# Nanobody design against a bacterial MoaD/ThiS family protein

Target, MoaD/ThiS family protein from Bacteria: MQIVLRSNFDIAGMQGGDTVELREGASVRSLLDLVAQRCQLTLIDSKSGQIKGSDFTIILNGKEYPFWPQGLATPLQDADVVQILVMPLAGG

Starting nanobody, numbered sequentially from its first residue: EVQLLESGGGLVQAGDSLRLSCAASGRTSDIVLVGWFRQAPGKEREFVAAITSSGGSTYYADSVKGRFTISRDNAKNTVYLQMNSLKPEDTAIYYCAAALIAIIKGADSPGEYNYWGQGTQVTVSS

Predicted complex (target, then binder):
Amino acid sequence: MQIVLRSNFDIAGMQGGDTVELREGASVRSLLDLVAQRCQLTLIDSKSGQIKGSDFTIILNGKEYPFWPQGLATPLQDADVVQILVMPLAGG
Amino acid sequence: EVQLLESGGGLVQAGDSLRLSCAASGRTSDIVLVGWFRQAPGKEREFVAAITSSGGSTYYADSVKGRFTISRDNAKNTVYLQMNSLKPEDTAIYYCAAALIAIIKGADSPGEYNYWGQGTQVTVSS
Repeated sequence: MQIVLRSNFDIAGMQGGDTVELREGASVRSLLDLVAQRCQLTLIDSKSGQIKGSDFTIILNGKEYPFWPQGLATPLQDADVVQILVMPLAGG
Repeated sequence: EVQLLESGGGLVQAGDSLRLSCAASGRTSDIVLVGWFRQAPGKEREFVAAITSSGGSTYYADSVKGRFTISRDNAKNTVYLQMNSLKPEDTAIYYCAAALIAIIKGADSPGEYNYWGQGTQVTVSS
């Protein structure tokens, strides 16, 4: 399946947006693990299992984490849009 | 895990055709992108072509577009590279690579791929 990934930072030569190919049934966590590895970032707090919300905003089809009922285990669907935004110093 | 084995390389003359095969084994149902790369002596590995598992979308380097065709046979877990109108500059070791999750815009980058074959030599004489 294909999803649209958008960001305000560079991901492996992607400058603000690209299509990601995923296996059927892949979760938001699977996508975030890819991004974390490629950018050498820590998106998920290892102790809480939650997004580091002071540093990042993650939006699935216009809905912000943590307001997803299934959290990071939320299954992605074809043509889903995921936005990953690094929080700016000011105005967040 | 995924293992990839390339075959079909050899010595041919300019203008000839050759078909490379990439046979996948292991967790093959999880593969989402397969790419071909090539490396000539003294040069960096360069992208040749890629194909997705969903929809069968294909991508080509400008240097091979119109001459090379990437395709797949899902029943055999095999990806093919049909190389037509071969030129001496196509001489290289050809590598097959696979990814289990991929940013499509990065399909031309070796870093997008998790698994690599051993390579098969293609030599095109003038």

Every structure, contact and outcome on this page was computed by a model, and none was measured in an experiment.

## 1. Ile101 to Trp and Ile104 to Phe

Ile101 to Trp with Ile104 to Phe vs. the parent, here the starting design: predicted weaker. Both residues sat in CDR3, the longest of the binder's three loops. The parent had no pose clear enough to assign them target contacts, and the variant had none either. Both swaps replaced a branched aliphatic side chain with a larger aromatic one, so extra bulk may have been the problem, though the contacts could not confirm it. The starting design stayed the parent.

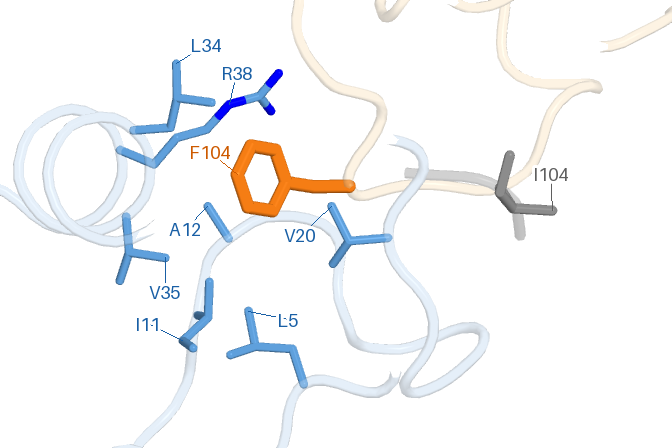
Close-up of the binder's Ile104 to Phe swap, with the old side chain in gray, the new one in orange and target residues including Ile11, Val20, Leu34 and Arg38 in blue; the old binder is laid onto the new pose. In every panel, a dashed line is a polar contact in that particular model; only those that persist from model to model count as bonds in the text.

## 2. Val32 to Tyr and Ile101 to Phe

In silico, the affinity of the variant carrying Val32 to Tyr and Ile101 to Phe declined relative to the parent. Val32 belonged to CDR1 and Ile101 to CDR3. Neither the old nor the new side chains could be given dependable contacts on the target. Each swap put an aromatic ring where a smaller aliphatic group had been, and Tyr also brought a polar hydroxyl. Poor accommodation of the added size is a reasonable guess, but the pair could not be separated. The parent was unchanged.

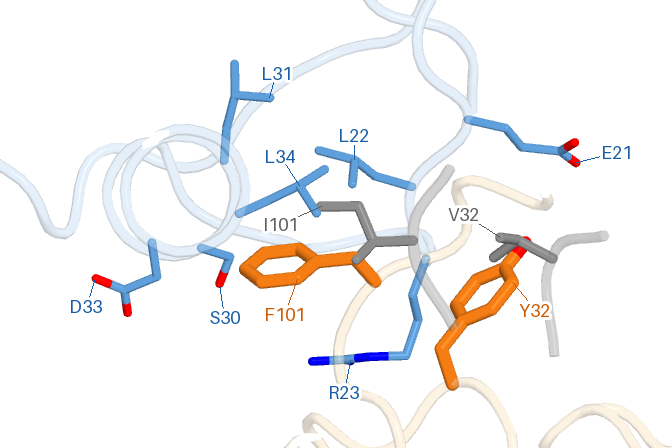
Close-up of the binder's Val32 to Tyr and Ile101 to Phe swaps, with target residues including Glu21, Leu22, Arg23 and Leu34.

## 3. Ser54 to Gly and Gly111 to Pro

Note on Ser54 to Gly with Gly111 to Pro: predicted binding went down. Ser54 lay in CDR2, Gly111 near the far end of CDR3. The first swap removed a small polar side chain; the second replaced the most flexible residue with the most rigid. Either change could have disturbed its loop, but with no trustworthy pose before or after, the contacts did not show which one mattered. The starting design was kept as the parent.

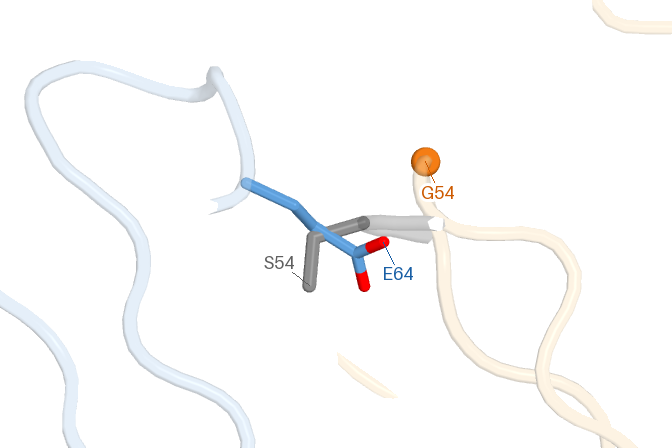
Close-up of the binder's Ser54 to Gly swap near the target's Glu64, with the old binder laid onto the new pose.

## 4. Gly111 to Trp

For the Gly111 to Trp variant, the predicted binding affinity held steady. This swap, again in CDR3, gave a residue with no side chain the largest one available. No reliable target contact could be read for Gly111 or for Trp111. A large aromatic group can add binding only where it finds a surface to cover, and none was evident here. With no predicted gain, the variant was not carried forward.

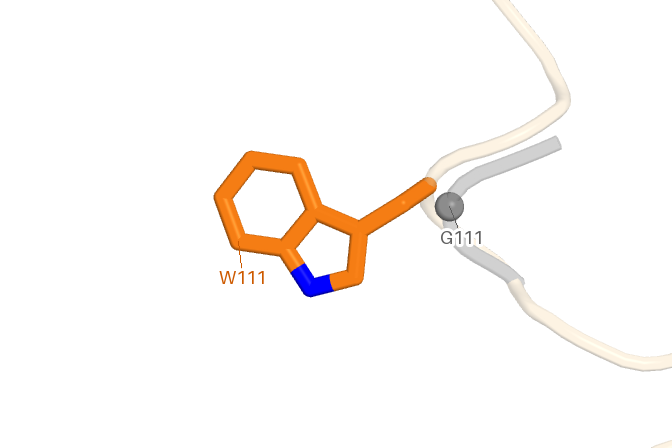
Close-up of the binder's Gly111 to Trp swap, with no target residue close enough to be drawn.

## 5. Ala102 to Lys and Glu112 to Thr

In our computational screen, Ala102 to Lys together with Glu112 to Thr was predicted to weaken binding. Both positions were in CDR3. One swap turned a small, nonpolar residue into a long, positively charged one, and the other removed a negative charge. Together they made the loop distinctly more positive, which may not have suited its surroundings. The pose remained too uncertain on both sides of the comparison to test that idea, and the parent stayed in place.

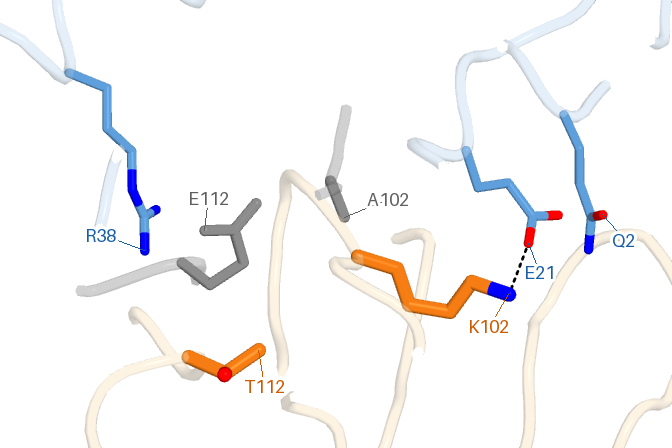
Close-up of the binder's Ala102 to Lys and Glu112 to Thr swaps, with the target's Gln2, Glu21 and Arg38.

## 6. Ile104 to Lys

Ile104 to Lys vs. the parent: predicted weaker. Here the CDR3 position was changed alone, so the decline belonged to this swap. Lysine exchanged a water-avoiding side chain for one with a positive charge, and the cost of moving that charge out of water is one possible reason for the loss. No dependable contact was available for either residue, so this remained a guess. The starting design was still the parent.

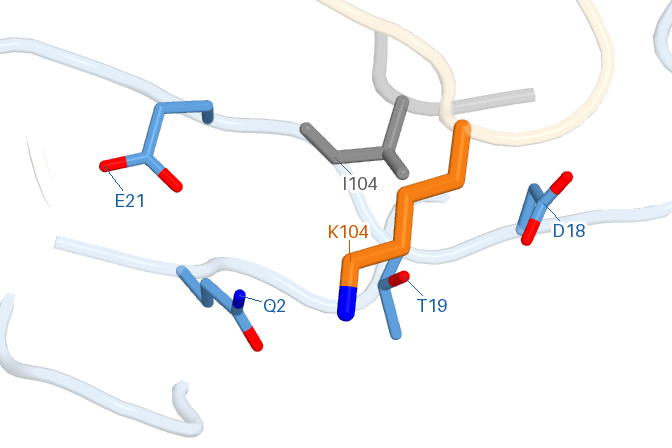
Close-up of the binder's Ile104 to Lys swap, with the target's Gln2, Asp18, Thr19 and Glu21.

## 7. Val32 to Thr and Ser54 to Arg

In silico, the affinity of the variant with Val32 to Thr and Ser54 to Arg declined relative to the parent. In CDR1, threonine kept valine's approximate size but added a hydroxyl; in CDR2, arginine replaced a small neutral residue with a long, charged one. The first swap may have weakened a nonpolar contact, yet no clear pose existed to show one. The two effects could not be told apart. The parent did not change.

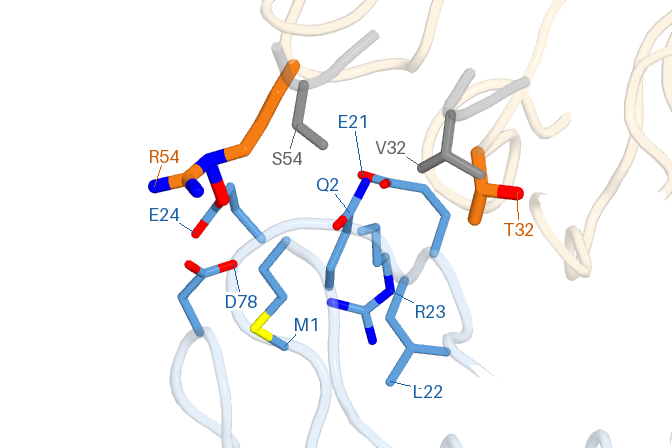
Close-up of the binder's Val32 to Thr and Ser54 to Arg swaps, with target residues including Glu21, Leu22, Arg23 and Glu24.

## 8. Ile104 to Pro and Glu112 to Leu

Note on Ile104 to Pro with Glu112 to Leu: predicted binding went up. This double variant became the new parent. Its CDR3 contacts were also the first that could be read with any confidence: Pro104 rested against the target's Asp18, on a strand, and Leu112 lay against Arg38, on a helix. Proline's rigidity may have helped to hold the loop in a binding shape. Because the swaps arrived together, neither could be credited with the gain.

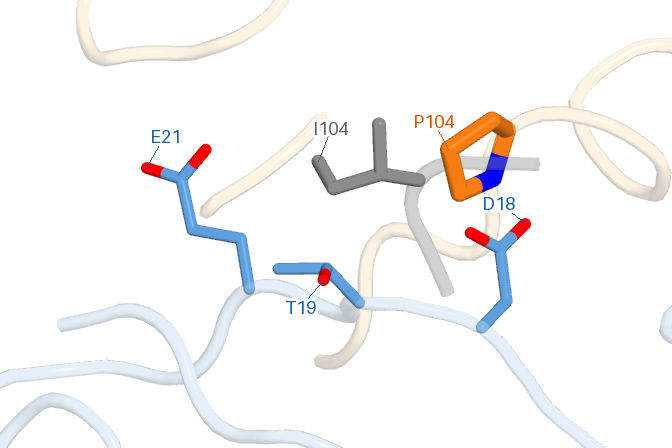
Close-up of the binder's Ile104 to Pro swap, with the target's Asp18, Thr19 and Glu21.

## 9. Ala102 to Pro and Leu112 to Phe

For the variant combining Ala102 to Pro and Leu112 to Phe, the predicted binding affinity declined sharply. In the parent, Ala102 made a backbone-to-backbone hydrogen bond with the target's Glu21, and Leu112 covered part of Arg38. Neither interaction could be reliably placed in the variant. Proline lacks the backbone N–H of other residues and restricts the chain, so it may have disrupted the pairing with Glu21. Phe112 could have contributed too. The design from step 8 remained the parent.

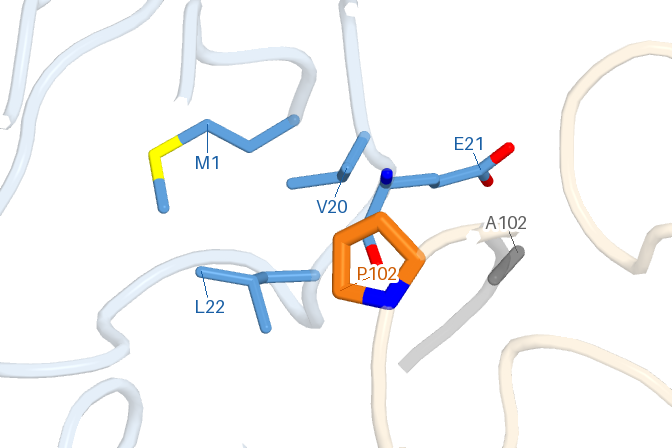
Close-up of the binder's Ala102 to Pro swap, with the target's Met1, Val20, Glu21 and Leu22 and the variant laid onto the earlier design's pose.

## 10. Leu100 to Arg and Asn114 to Asp

In our computational screen, Leu100 to Arg together with Asn114 to Asp was predicted to strengthen binding. In CDR3, Leu100 had touched the target's Leu34; Arg100 kept that contact and added a hydrogen bond to Gln37. Asn114 had been hydrogen-bonded to Gln37, while Asp114 formed a salt bridge with Arg38. Nearby, Ile101 gained contact with Arg38, and the backbone hydrogen bond to Arg38 passed from Gly111 to Leu112. Matching a negative charge to Arg38 probably helped, but the pair shared the credit. It became the new parent.

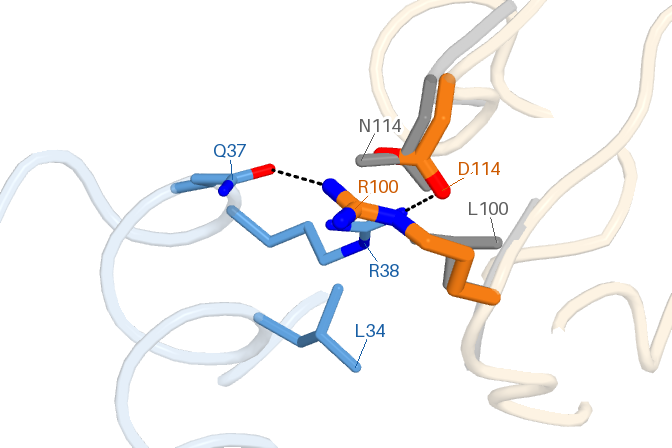
Close-up of the binder's Leu100 to Arg and Asn114 to Asp swaps, with the target's Leu34, Gln37 and Arg38.

## 11. Ala102 to Leu

Ala102 to Leu vs. the parent: predicted weaker. The backbone hydrogen bond between this CDR3 residue and the target's Glu21 survived, and the larger side chain even gained contact with Glu21. However, the binder's neighboring Ile103 lost its contact with Val20. The extra bulk may have shifted the loop enough to trade a good nonpolar contact for a poorer one, greasy leucine against charged glutamate. The step 10 design stayed the parent.

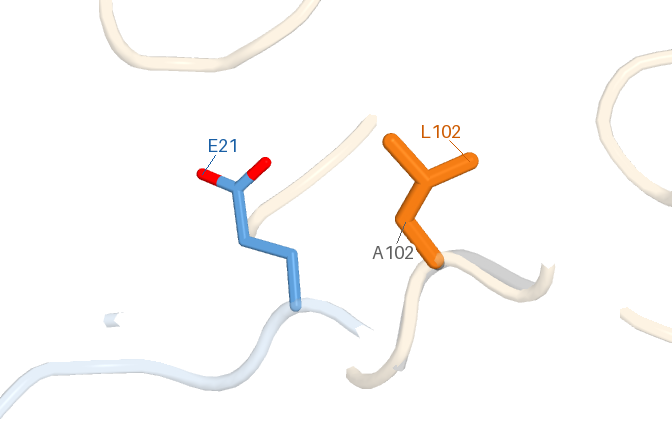
Close-up of the binder's Ala102 to Leu swap beside the target's Glu21.

## 12. Asp114 to Met

In silico, the Asp114 to Met variant's affinity fell far below the parent's. Asp114, near the end of CDR3, had formed a salt bridge with the target's Arg38. Methionine is of useful size for nonpolar contact but carries no charge, so it could not replace that interaction, and the variant had no reliable pose. Losing the charge match is the likeliest reason for the large drop, which this single swap tied to position 114. The parent was retained.

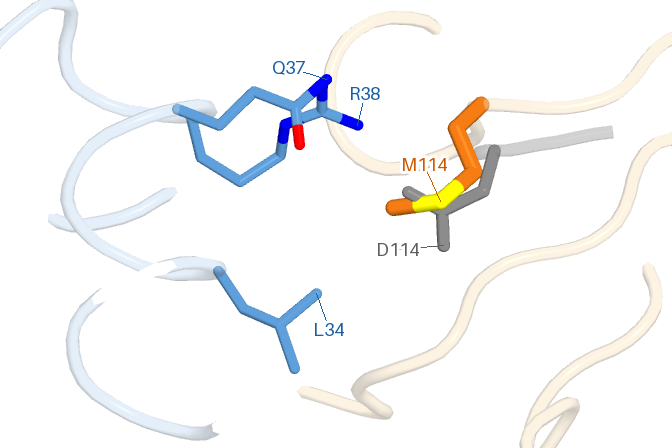
Close-up of the binder's Asp114 to Met swap, with the target's Leu34, Gln37 and Arg38.

## 13. Ile103 to Val

Note on Ile103 to Val: predicted binding went down, and by a large margin. In the parent, this CDR3 isoleucine nestled against the target's Met14 and Val20, both nonpolar. Valine is similar in character but one carbon shorter, and its contacts could not be placed with confidence. The shorter side chain may have filled the space less well. Even so, the contacts alone did not explain why so small a change cost so much. The parent stayed as it was.

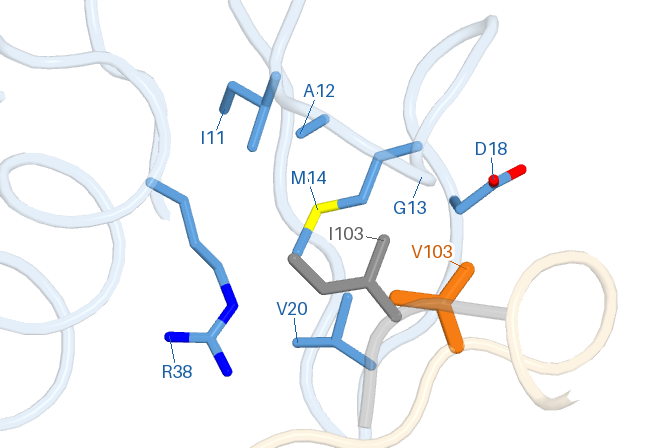
Close-up of the binder's Ile103 to Val swap, with target residues including Ala12, Met14, Asp18 and Val20.

## 14. Ile101 to Leu and Asp114 to Arg

For the variant with Ile101 to Leu and Asp114 to Arg, the predicted binding affinity declined by a large amount. Parent residue Ile101 had reached the target's Val20, Leu22, Leu34 and Arg38, while Asp114 had paired with Arg38. Neither set of contacts could be reliably placed afterward. Arg114 would have set a positive charge toward another positive charge, a probable source of repulsion. The leucine swap changed only the side chain's shape, and its share of the loss was unknown. The parent was kept.

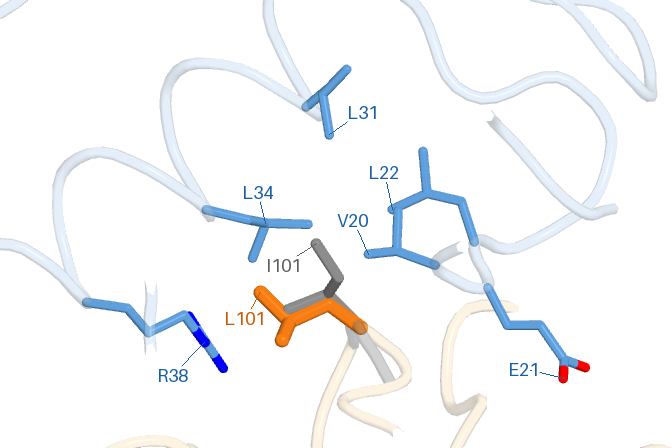
Close-up of the binder's Ile101 to Leu swap, with target residues including Val20, Leu22, Leu34 and Arg38 and the variant laid onto the earlier design's pose.

## 15. Ser29 to Phe and Val34 to Thr

In our computational screen, Ser29 to Phe with Val34 to Thr was predicted to weaken binding. Both residues were in CDR1. Ser29 had only grazed the target's Arg23, whereas Phe29 made fuller contact with it. Val34 had no steady target contact, and neither did Thr34. The visible change was therefore a gain, and the contacts did not explain the decline. Swapping nonpolar valine for polar threonine may have unsettled the binder itself. The parent was not replaced.

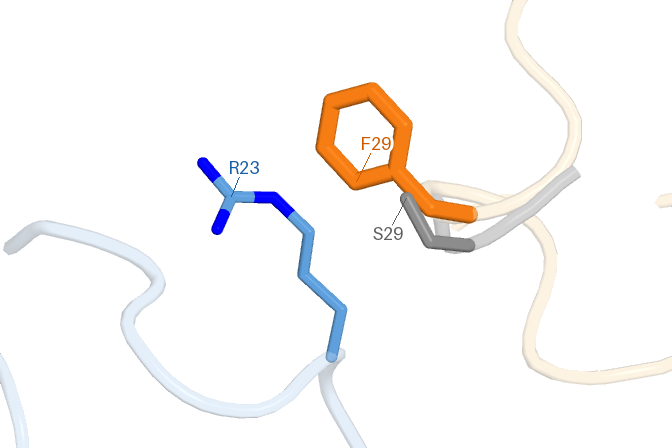
Close-up of the binder's Ser29 to Phe swap beside the target's Arg23.

## 16. Leu112 to Ala and Tyr113 to Ser

Leu112 to Ala with Tyr113 to Ser vs. the parent: predicted much weaker. Leu112 had covered the target's Ala12 and Arg38 and made a backbone hydrogen bond to Arg38; its neighbor Tyr113 had met Arg38 only lightly. None of this could be dependably placed in the variant. Both swaps cut away large side chains, so lost contact area is a plausible cause. Leu112 had more to lose at the interface, but the pair was not separated. The parent stood.

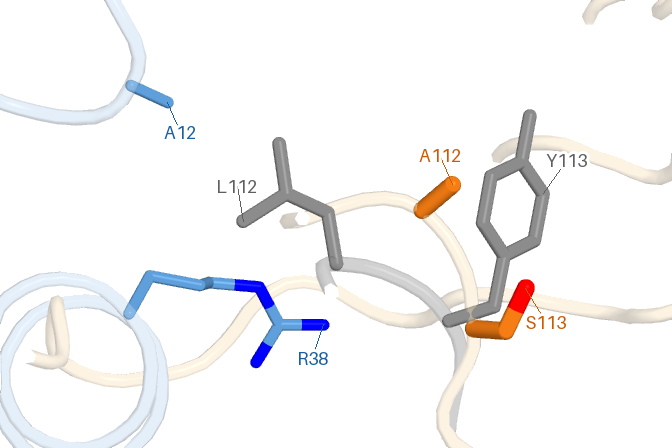
Close-up of the binder's Leu112 to Ala and Tyr113 to Ser swaps, with the target's Ala12 and Arg38 and the variant laid onto the earlier design's pose.

## 17. Asp108 to Arg

In silico, the Asp108 to Arg variant's affinity improved over the parent's. Asp108 sat in CDR3 without a steady target contact, and Arg108 had none either. The swap reversed the charge from negative to positive, so a longer-range electrostatic effect or a change within the loop was possible. The contacts supported neither explanation directly. As a single swap, it did isolate the predicted gain to this position, and the variant became the new parent.

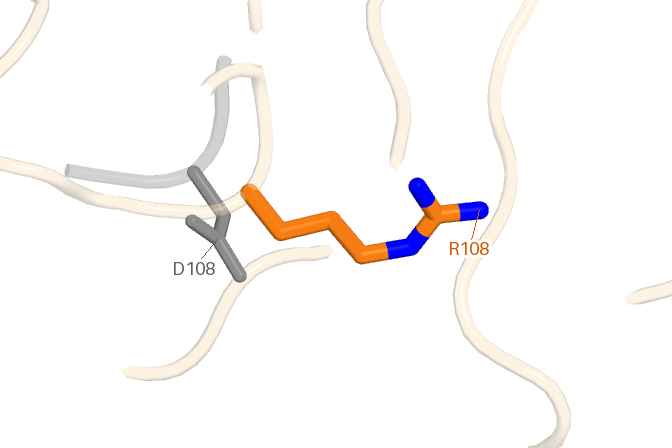
Close-up of the binder's Asp108 to Arg swap, with no target residue close enough to be drawn.

## 18. Val32 to Trp

Note on Val32 to Trp: predicted binding went down steeply. In the parent, this CDR1 valine sat against the target's Glu21, Leu22 and Arg23. Tryptophan is far larger, and no confident contacts could be assigned to it. The compact site probably had no room for such a wide ring system without moving the loop. The step 17 design therefore remained the parent.

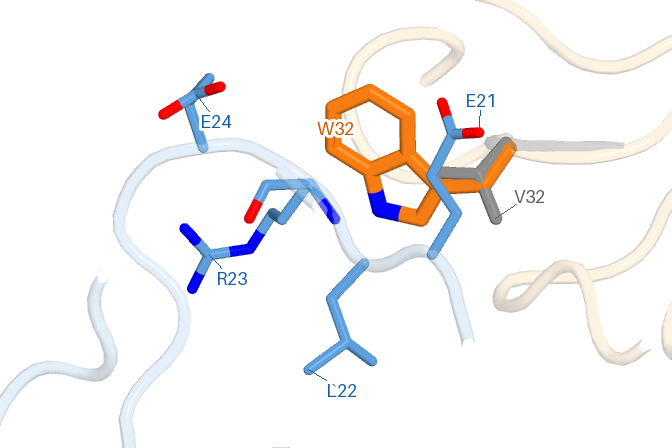
Close-up of the binder's Val32 to Trp swap, with the target's Glu21, Leu22, Arg23 and Glu24 and the variant laid onto the earlier design's pose.

## Overall best

The best design was the one from step 17, carrying Leu100 to Arg, Ile104 to Pro, Asp108 to Arg, Glu112 to Leu and Asn114 to Asp. It was predicted to bind far more strongly than the starting design, with a confidently modelled interface.

Final nanobody: EVQLLESGGGLVQAGDSLRLSCAASGRTSDIVLVGWFRQAPGKEREFVAAITSSGGSTYYADSVKGRFTISRDNAKNTVYLQMNSLKPEDTAIYYCAAARIAIPKGARSPGLYDYWGQGTQVTVSS

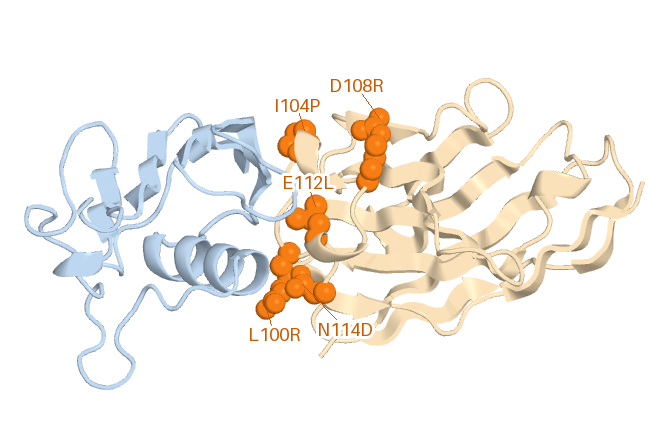
The whole final complex, with the target in pale blue, the binder in pale orange and the side chains that differ from the start as orange spheres.

## What this target wants from a binder

The predictions favored a CDR3 that combined nonpolar contacts with well-placed charge. At its center, Ile101 covered the target's Val20, Leu22, Leu34 and Arg38, and Ile103 covered Met14 and Val20. Isoleucine was the best residue tried at both. The evidence was firm at 103, where valine alone was costly, but less so at 101, where every replacement came with a second swap.

Position 114 favored a negative charge facing Arg38. Methionine alone lost heavily, and arginine did so alongside another swap. Leucine suited position 112, against Ala12 and Arg38, although every swap there was paired. Arg100 reached Leu34 and Gln37, but it also sat near the like-charged Arg38, so its separate value was uncertain.

Position 102 favored a small residue that left the backbone free to bond with Glu21: leucine alone weakened predicted binding, and lysine and proline did so in pairs. At 104, proline beside Asp18 belonged to an improved pair, while lysine alone had been unfavorable in the starting design. Arg108 helped without a visible contact, so it is better treated as an observation than a rule.

Outside CDR3, a compact nonpolar residue was favored at 32, against Glu21, Leu22 and Arg23; tryptophan alone was very costly. Ser54 hydrogen-bonded to Glu21, and both paired swaps there did worse. Asp30 formed a salt bridge with Arg23, and Lys105 bonded with Gly17 and Asp18, but neither was varied, so their importance was only inferred from the model.

Overall, the predictions favored keeping the nonpolar contacts closely fitted, placing negative charge opposite Arg23 and Arg38, and setting positive charge near Asp18. They disfavored bulk at 32 and 102, and the loss of negative charge at 114.